How can a small helical protein hold on to a surface that mixes hydrophobic side chains, proline-rich loops and charged groups? Covering nonpolar surface is usually rewarding, but any polar group stripped of water needs a new partner. That is the problem posed by this site on D-sedoheptulose 7-phosphate isomerase from Actinomycetota.

Target sequence: MHPHLSRLASALSAVDASTPTISVWGRKLAAVLSGGGRLLVCGNGGSAAEAQHLTAELVGRYRDDRRPYAAIPLHGDTSSLTAIANDYGAEEVYARQVRAHGRPGDVLLCLSTSGSSPNVLAAAFAARQCGVTTWALTGPAPNPLAGICDDALPVPARDTCTVQEVHLAVIHMLCESVEEVLR

Starting binder, two helices joined by a loop: MRRRRRRRRRRRRYRKKELREMLEFFEKAYRKMKEEMEKNGDDDGNEQIKQYLQEFKKFIYRLKQKLKQ

Structure prediction before any mutation:
């Protein structure tokens, strides 16, 4: 087996105990979305790609046809990103959008393989100020993001690529859990 | 009238208040994380977690520098 696949298989086995967390998140997210709330998602690089993958599954669909639900990838408005970075600093690019869009009871999902990304940490802080629930997908614990969010799913893998591949699996499991409730 | 200077002072005070709140929040989080690492014996060679703790400390330092401006 290719070493990359072996690391991924091991990481997937290590997070299997976290499936109850994903089920809880799916039920809570389904309640938020069906009640008119929204999901905000943020991350950087490959984690930004995963953030928009998740929001596309909710605004579009995962498998079954159903009405769209409100989900916003915070990296998607590049005009806002550049303006905020220029005027308020790079660390504020997601946090300012959380303050603008977040309402009490909404959810912010934070993706950070290190758990120490400054713009994601600032977004989690802003979300707490707004009464927005915070969840994190991270790499190994302990990390700052897992320590400050309302809940977290740390992946115990050292390789950034492996962490992100597990995060994508978790995203699909989350979508599946949400659809099971929303039926 | 000098309303532009008063608006600039109010924005600066608001930004500094927010920076102080962020700094306090993250310094508390840093202390808690460091305590968890020491309790679990992570000092014994978990180099990746130590690296992430250093990156978090740098973020806190940048907040402190912004507050001085």
């Amino acid at each position: 087996m290719h070493p990359h696949l072996s690391r991924l298989a091991s990481a997937l086995s290590a997070v299997d105990a976290s499936t109850p967390t994903i089920s809880v998140w799916g039920r809570k997210l389904a309640a938020v979305l069906s009640g008119g709330g929204r999901l905000l998602v943020c991350g950087n690089g490959g984690s930004a790609a995963e953030a928009q993958h998740l929001t596309a599954e909710l605004v579009g669909r995962y498998r079954d046809d159903r009405r769209p639900y409100a989900a916003i990838p915070l990296h998607g408005d590049t005009s806002s990103l550049t303006a905020i970075a220029n005027d308020y600093g790079a660390e504020e690019v997601y946090a300012r959008q959380v303050r603008a869009h977040g309402r009490p009871g909404d959810v912010l999902l934070c993706l950070s393989t290190s758990g120490s990304s400054p713009n994601v940490l600032a977004a989690a802080f802003a979300a707490r100020q707004c009464g927005v629930t915070t969840w994190a997908l991270t790499g190994p614990a302990p990390n700052p993001l897992a320590g400050i969010c309302d809940d977290a799913l740390p992946v115990p893998a050292r390789d950034t690529c492996t962490v992100q591949e597990v995060h994508l699996a978790v995203i699909h499991m989350l979508c599946e859990s949400v659809e099971e409730v929303l039926r | 009238m000098r309303r532009r200077r008063r608006r600039r002072r109010r924005r600066r005070r608001y930004r500094k208040k927010e920076l102080r709140e962020m700094l306090e929040f993250f310094e508390k989080a840093y202390r808690k994380m460091k305590e968890e690492m020491e309790k679990n014996g992570d000092d014994d060679g978990n180099e990746q977690i130590k690296q992430y703790l250093q990156e978090f400390k740098k973020f806190i330092y940048r907040l402190k520098q912004k507050l001085k401006q």

All structures and effects on binding described here are computed, and none is measured in a laboratory. Each variant is compared with the baseline, the best design up to that point, and every change is made in the binder.

## Variant 1: positions 21, 25 and 52

Problem: What happens with E21M+F25Q in the first helix, together with Y52F in the second?

Solution: The combination is predicted to be severely damaging, and the starting design remains the baseline. There, binder E21 hydrogen-bonds to target Q129, F25 lies against target F125, R128 and I148, and Y52 touches target S114. The variant cannot be placed reliably on the target, so its contacts are unknown. Losing a hydrogen bond, an aromatic ring or a hydroxyl could each contribute.

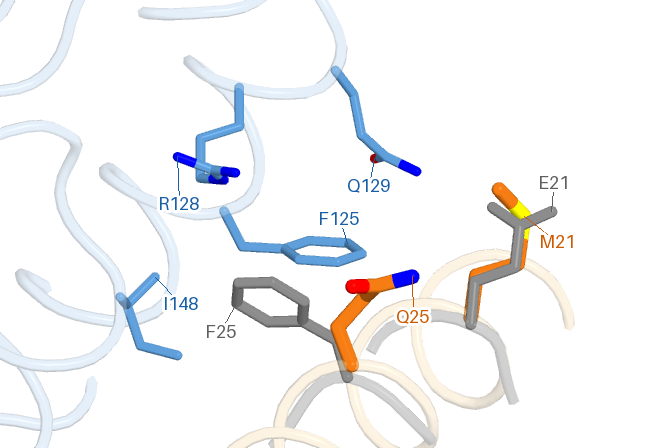
F25Q and E21M near target F125, R128, Q129 and I148, with old side chains gray, new ones orange and target residues blue. These views use one predicted model apiece and draw its polar contacts as dashes; the text goes by what most predictions agree on, which may be fewer bonds.

## Variant 2: position 45

Problem: How does G45F, in the binder's loop, affect the design?

Solution: Computed binding goes up, and G45F enters the baseline. Glycine has no side chain and makes no lasting contact. Phenylalanine settles against target P140, P156, A157 and R158, while the neighboring binder D44 gains a backbone hydrogen bond to R158. Proline rings, an alanine methyl and the hydrocarbon stem of arginine offer nonpolar surface, and covering it probably explains the gain.

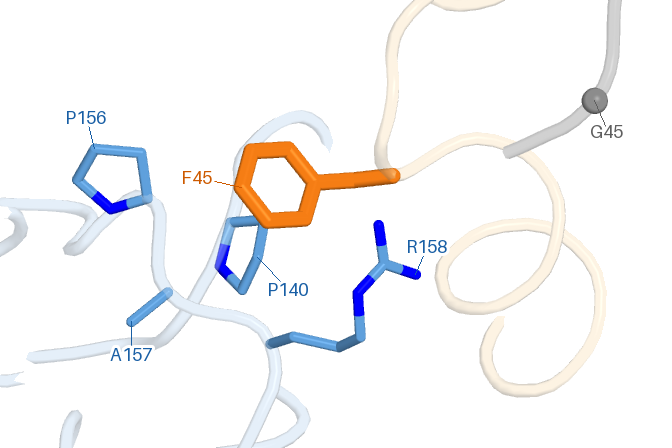
G45F beside target P140, P156, A157 and R158, with the old binder laid onto the new pose.

## Variant 3: position 44

Problem: What does D44A do, one step back along the loop?

Solution: Computed binding is essentially unchanged, so the baseline keeps D44. Alanine makes the same hydrogen bond to target R158. Because that bond uses the backbone, the carboxylate appears dispensable, even with an arginine nearby.

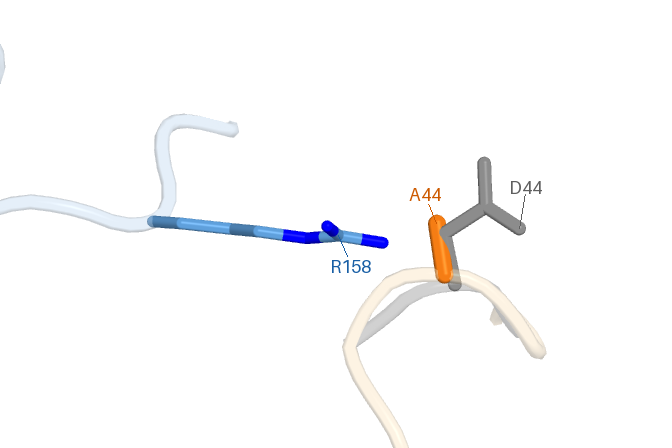
D44A next to target R158.

## Variant 4: position 52

Problem: What is the effect of Y52F alone, in the second helix?

Solution: This change is computed to be unfavorable and is dropped. Both rings rest against target S114, so the contacts do not explain the loss. Only a hydroxyl is removed, which suggests that this serine-containing target loop prefers a neighbor with a polar group.

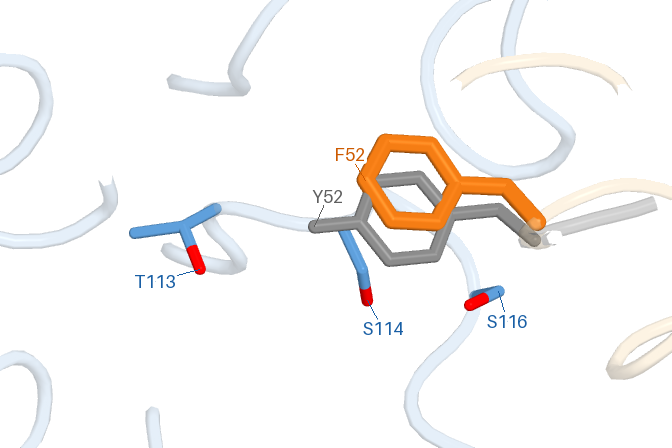
Y52F near target T113, S114 and S116.

## Variant 5: positions 18, 33 and 48

Problem: How does the binder respond to E18I+M33N+Q48G, spread over both helices?

Solution: The variant is far inferior by the score, and the baseline stands. Binder I18 touches target R99 but cannot form glutamate's salt bridge. N33 gives up methionine's packing on target P142, N143 and P144, and G48 loses glutamine's packing and hydrogen bond with target R158.

The binder also shifts. Its R15 reaches target Y88 and its Y52 reaches N143 and P144, but the E36–P142, D44–R158 and F45–P140 contacts (binder residue first) disappear. Weakening several supports at once may be the cause, and no single change can be blamed.

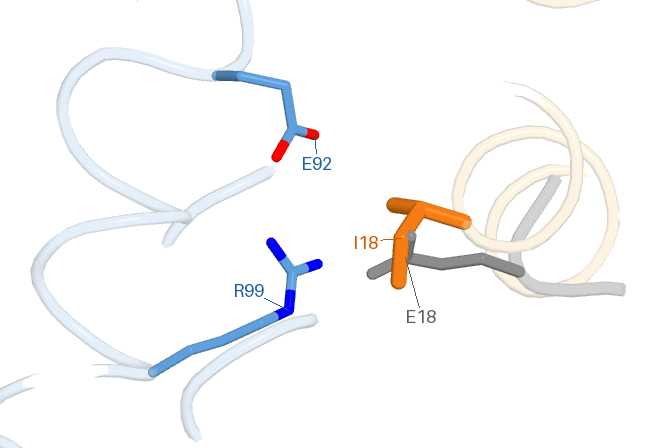
E18I near target E92 and R99.

## Variant 6: position 26

Problem: What follows from F26L, in the first helix?

Solution: Computed binding goes down, so F26 stays. Leucine still meets target L121, as phenylalanine does. Binder A29 even gains contact with target I148, and binder K32 hydrogen-bonds to the backbone of target G147. The contacts alone do not account for the decline, though a broad ring may fill this hydrophobic area better.

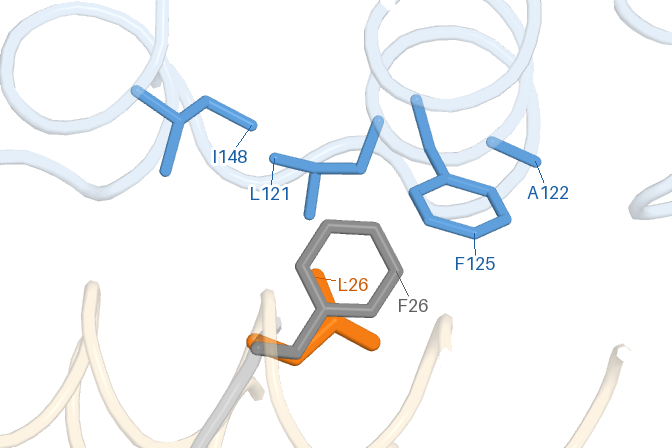
F26L among target L121, A122, F125 and I148.

## Variant 7: position 52

Problem: How does Y52N compare with the baseline?

Solution: It is predicted to be advantageous and joins G45F in the baseline. Asparagine retains tyrosine's contact with target S114 and adds a hydrogen bond to that residue's backbone. Binder Q48 also picks up target P140. One reading fits all three residues tried here: phenylalanine offers no polar group, tyrosine carries one at the end of a long ring, and asparagine places one where the target backbone can use it.

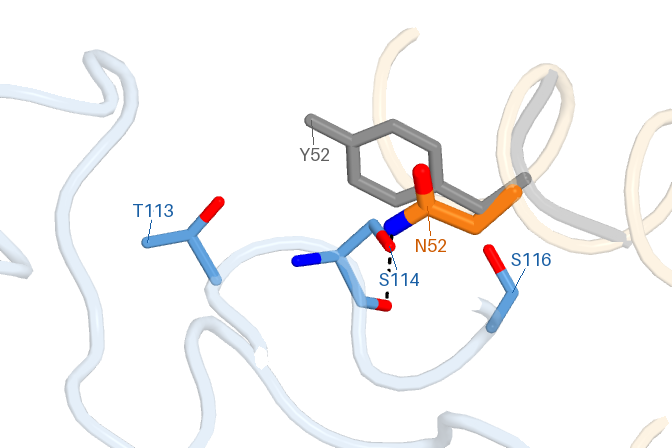
Y52N near target T113, S114 and S116.

## Variant 8: position 21

Problem: What comes of shortening an acid in the first helix with E21D?

Solution: The score hardly moves, and E21 is kept. In this baseline, the glutamate only grazes target F125 and Q129, and aspartate grazes just F125. There seems to be little here to lose.

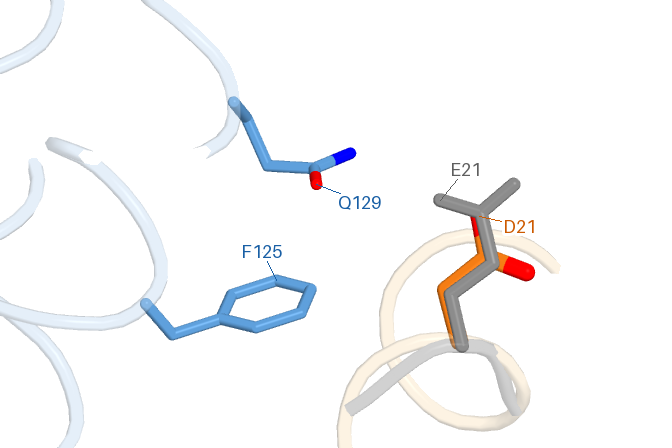
E21D near target F125 and Q129.

## Variant 9: position 58

Problem: What does removing a positive charge with K58N do in the second helix?

Solution: The change is computed to be neutral and is not carried forward. Neither lysine nor asparagine has a persistent contact with the target, which is the likely reason.

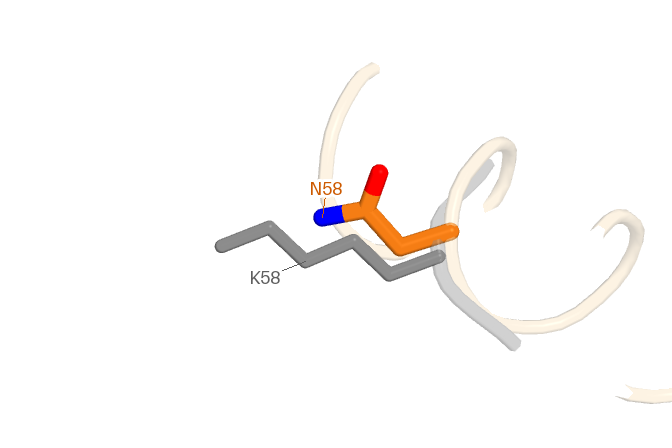
K58N, with no target residue close enough to be drawn.

## Variant 10: position 45

Problem: How does the loop respond to F45L?

Solution: Leucine is predicted to be tolerated, without a clear gain, so F45 remains. It covers the same target residues: P140, P156, A157 and R158. Nearby, binder I49 takes over from Q48 in touching P140. Since both side chains do about equally well and glycine does worse, hydrophobic bulk appears to matter more than aromaticity.

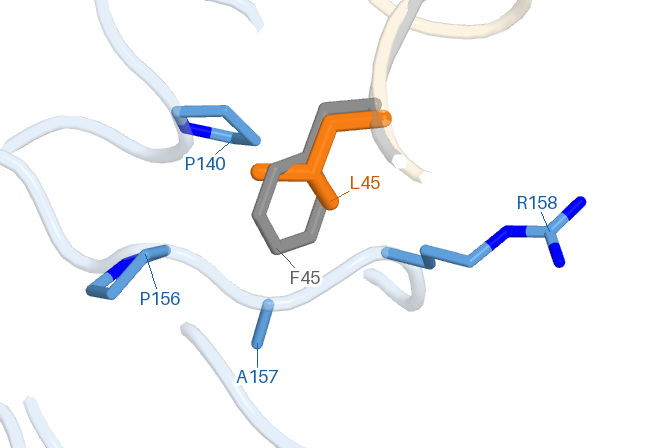
F45L against target P140, P156, A157 and R158.

## Variant 11: positions 37, 48 and 59

Problem: What results from M37I in the first helix, combined with Q48I+F59Y in the second?

Solution: The variant is superior by the score, and all three changes enter the baseline. Binder I37, like methionine, only brushes target P142. I48 stays against target R158 but lacks glutamine's hydrogen bond to its backbone and its contact with target P140. Y59 preserves phenylalanine's packing on target E91, P118 and L121. Elsewhere, binder I49 gains target A141, while binder F26 loses target I148.

Isoleucine may suit the arginine's stem, and a hydroxyl may suit the surroundings of a glutamate. The contacts give no clear explanation, however, and the credit belongs to the set.

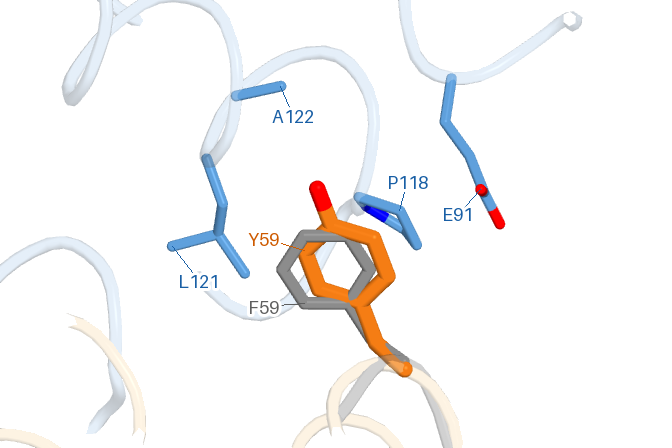
F59Y beside target E91, P118, L121 and A122.

## Variant 12: positions 18, 33 and 56

Problem: What happens with E18Q+M33Q in the first helix and F56I in the second?

Solution: Computed binding goes down sharply, leaving the baseline as it is. Binder Q18 loses the salt bridge to target R99 and only skims R99, F125 and Q129. Q33 holds target N143 and P144 but releases P142. I56 keeps target P144 but no longer reaches L121. Binder Y59 also loses L121, and N52 loses its packing on target S114. Poorer coverage of L121 is a plausible cause, though the changes are not separated here.

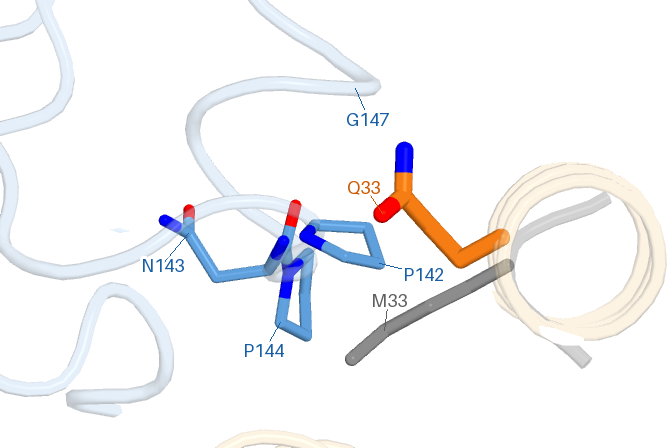
M33Q near target P142, N143, P144 and G147.

## Variant 13: position 33

Problem: What does M33Q do by itself?

Solution: It is computed to make little difference, and the baseline retains M33. Glutamine loses methionine's contact with target P142, keeps N143 and P144, and adds a hydrogen bond to the N143 backbone, perhaps an even trade. M33Q alone therefore does not explain variant 12, which points toward E18Q, F56I or the combination.

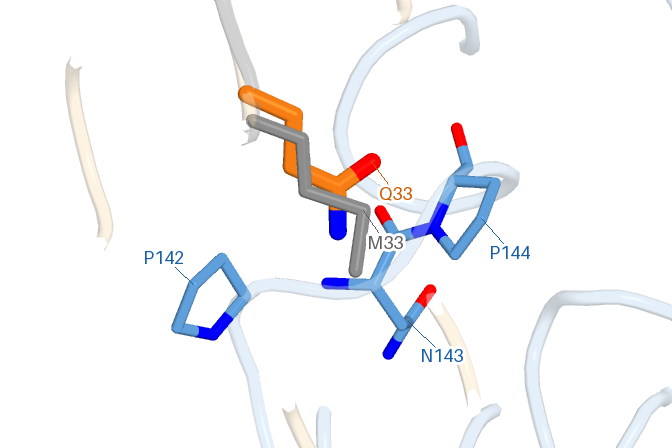
M33Q beside target P142, N143 and P144.

## Variant 14: position 25

Problem: How does the first helix fare with F25V?

Solution: Valine is predicted to be tolerated, scoring about level with the baseline, and is not adopted. It touches target F125, R128 and I148 just as phenylalanine does. Binder F26 regains target I148, and binder I49 reaches target P140. A smaller hydrophobic residue seems sufficient here, possibly because its neighbor helps cover the patch.

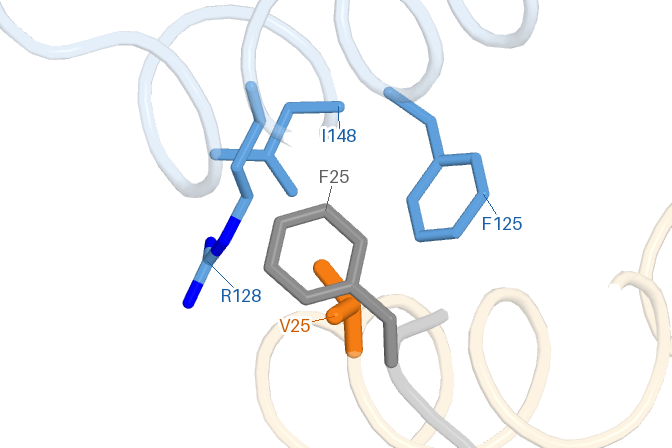
F25V against target F125, R128 and I148.

## Variant 15: positions 26, 36 and 59

Problem: What is the result of F26L+E36F in the first helix with Y59A in the second?

Solution: The set is computed to be strongly unfavorable and is discarded. In the baseline, binder F26 covers target L121 and F125, E36 rests on target P142, and Y59 covers target E91, P118 and L121. No dependable binding arrangement emerges for the variant. F26L is already unfavorable alone on an earlier baseline, and removing a second ring from L121 may compound the loss. A role for E36F cannot be excluded.

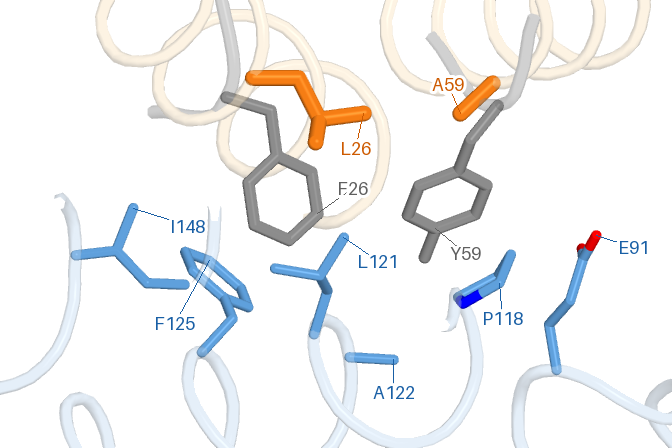
F26L and Y59A near target E91, P118, L121, A122, F125 and I148, with the variant laid onto the earlier design's pose.

## Variant 16: position 18

Problem: What does E18I do on its own in the first helix?

Solution: Computed binding holds roughly steady, and E18 stays. Isoleucine gives up the salt bridge to target R99 and makes only glancing contact with R99, F125 and Q129. The bridge seems to add little, perhaps because water competes for both charges. This shifts suspicion toward F56I in variant 12 and M33N+Q48G in variant 5, although none of those changes is tested alone.

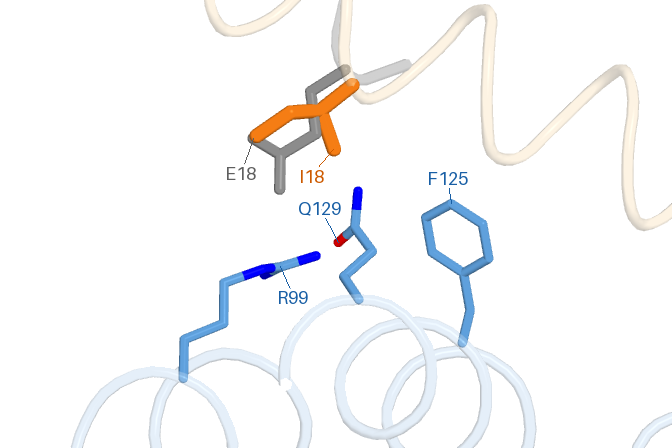
E18I near target R99, F125 and Q129.

## What the target asks of a binder

The best design carries M37I+G45F+Q48I+Y52N+F59Y. It is far superior to the start by the score, and its interface is predicted with confidence.

Final sequence: MRRRRRRRRRRRRYRKKELREMLEFFEKAYRKMKEEIEKNGDDDFNEIIKQNLQEFKKYIYRLKQKLKQ

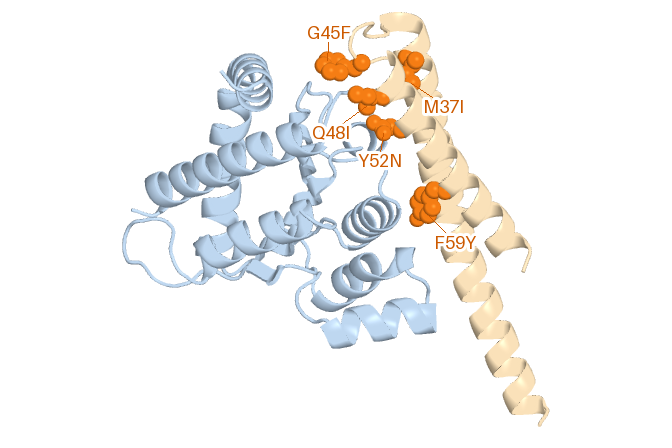
The final complex, with the target pale blue, the binder pale orange and the side chains that differ from the start as orange spheres.

The predictions favor hydrophobic coverage of two regions. Around target L121, F125 and I148, binder M22, F25, F26, F56 and Y59 supply it. Position 26 prefers phenylalanine to leucine, whereas position 25 also accepts valine. The case for rings at 56 and 59 rests only on combined changes. At target P140 and P156–R158, binder position 45 needs a sizable hydrophobic side chain, either phenylalanine or leucine, with I48 and I49 packing nearby.

Polar groups are favored where they can meet the target backbone. Asparagine is the best residue tried at binder position 52, facing target S114, and glutamine can replace methionine at 33, along target N143 and P144. Binder positions 18, 21, 44 and 58 each tolerate a substitution, while the salt bridge from binder R62 to target E91 is untested.

The predictions argue against glycine at binder position 45, phenylalanine at 52 and leucine at 26, and against shrinking several interface side chains together, especially those covering target L121.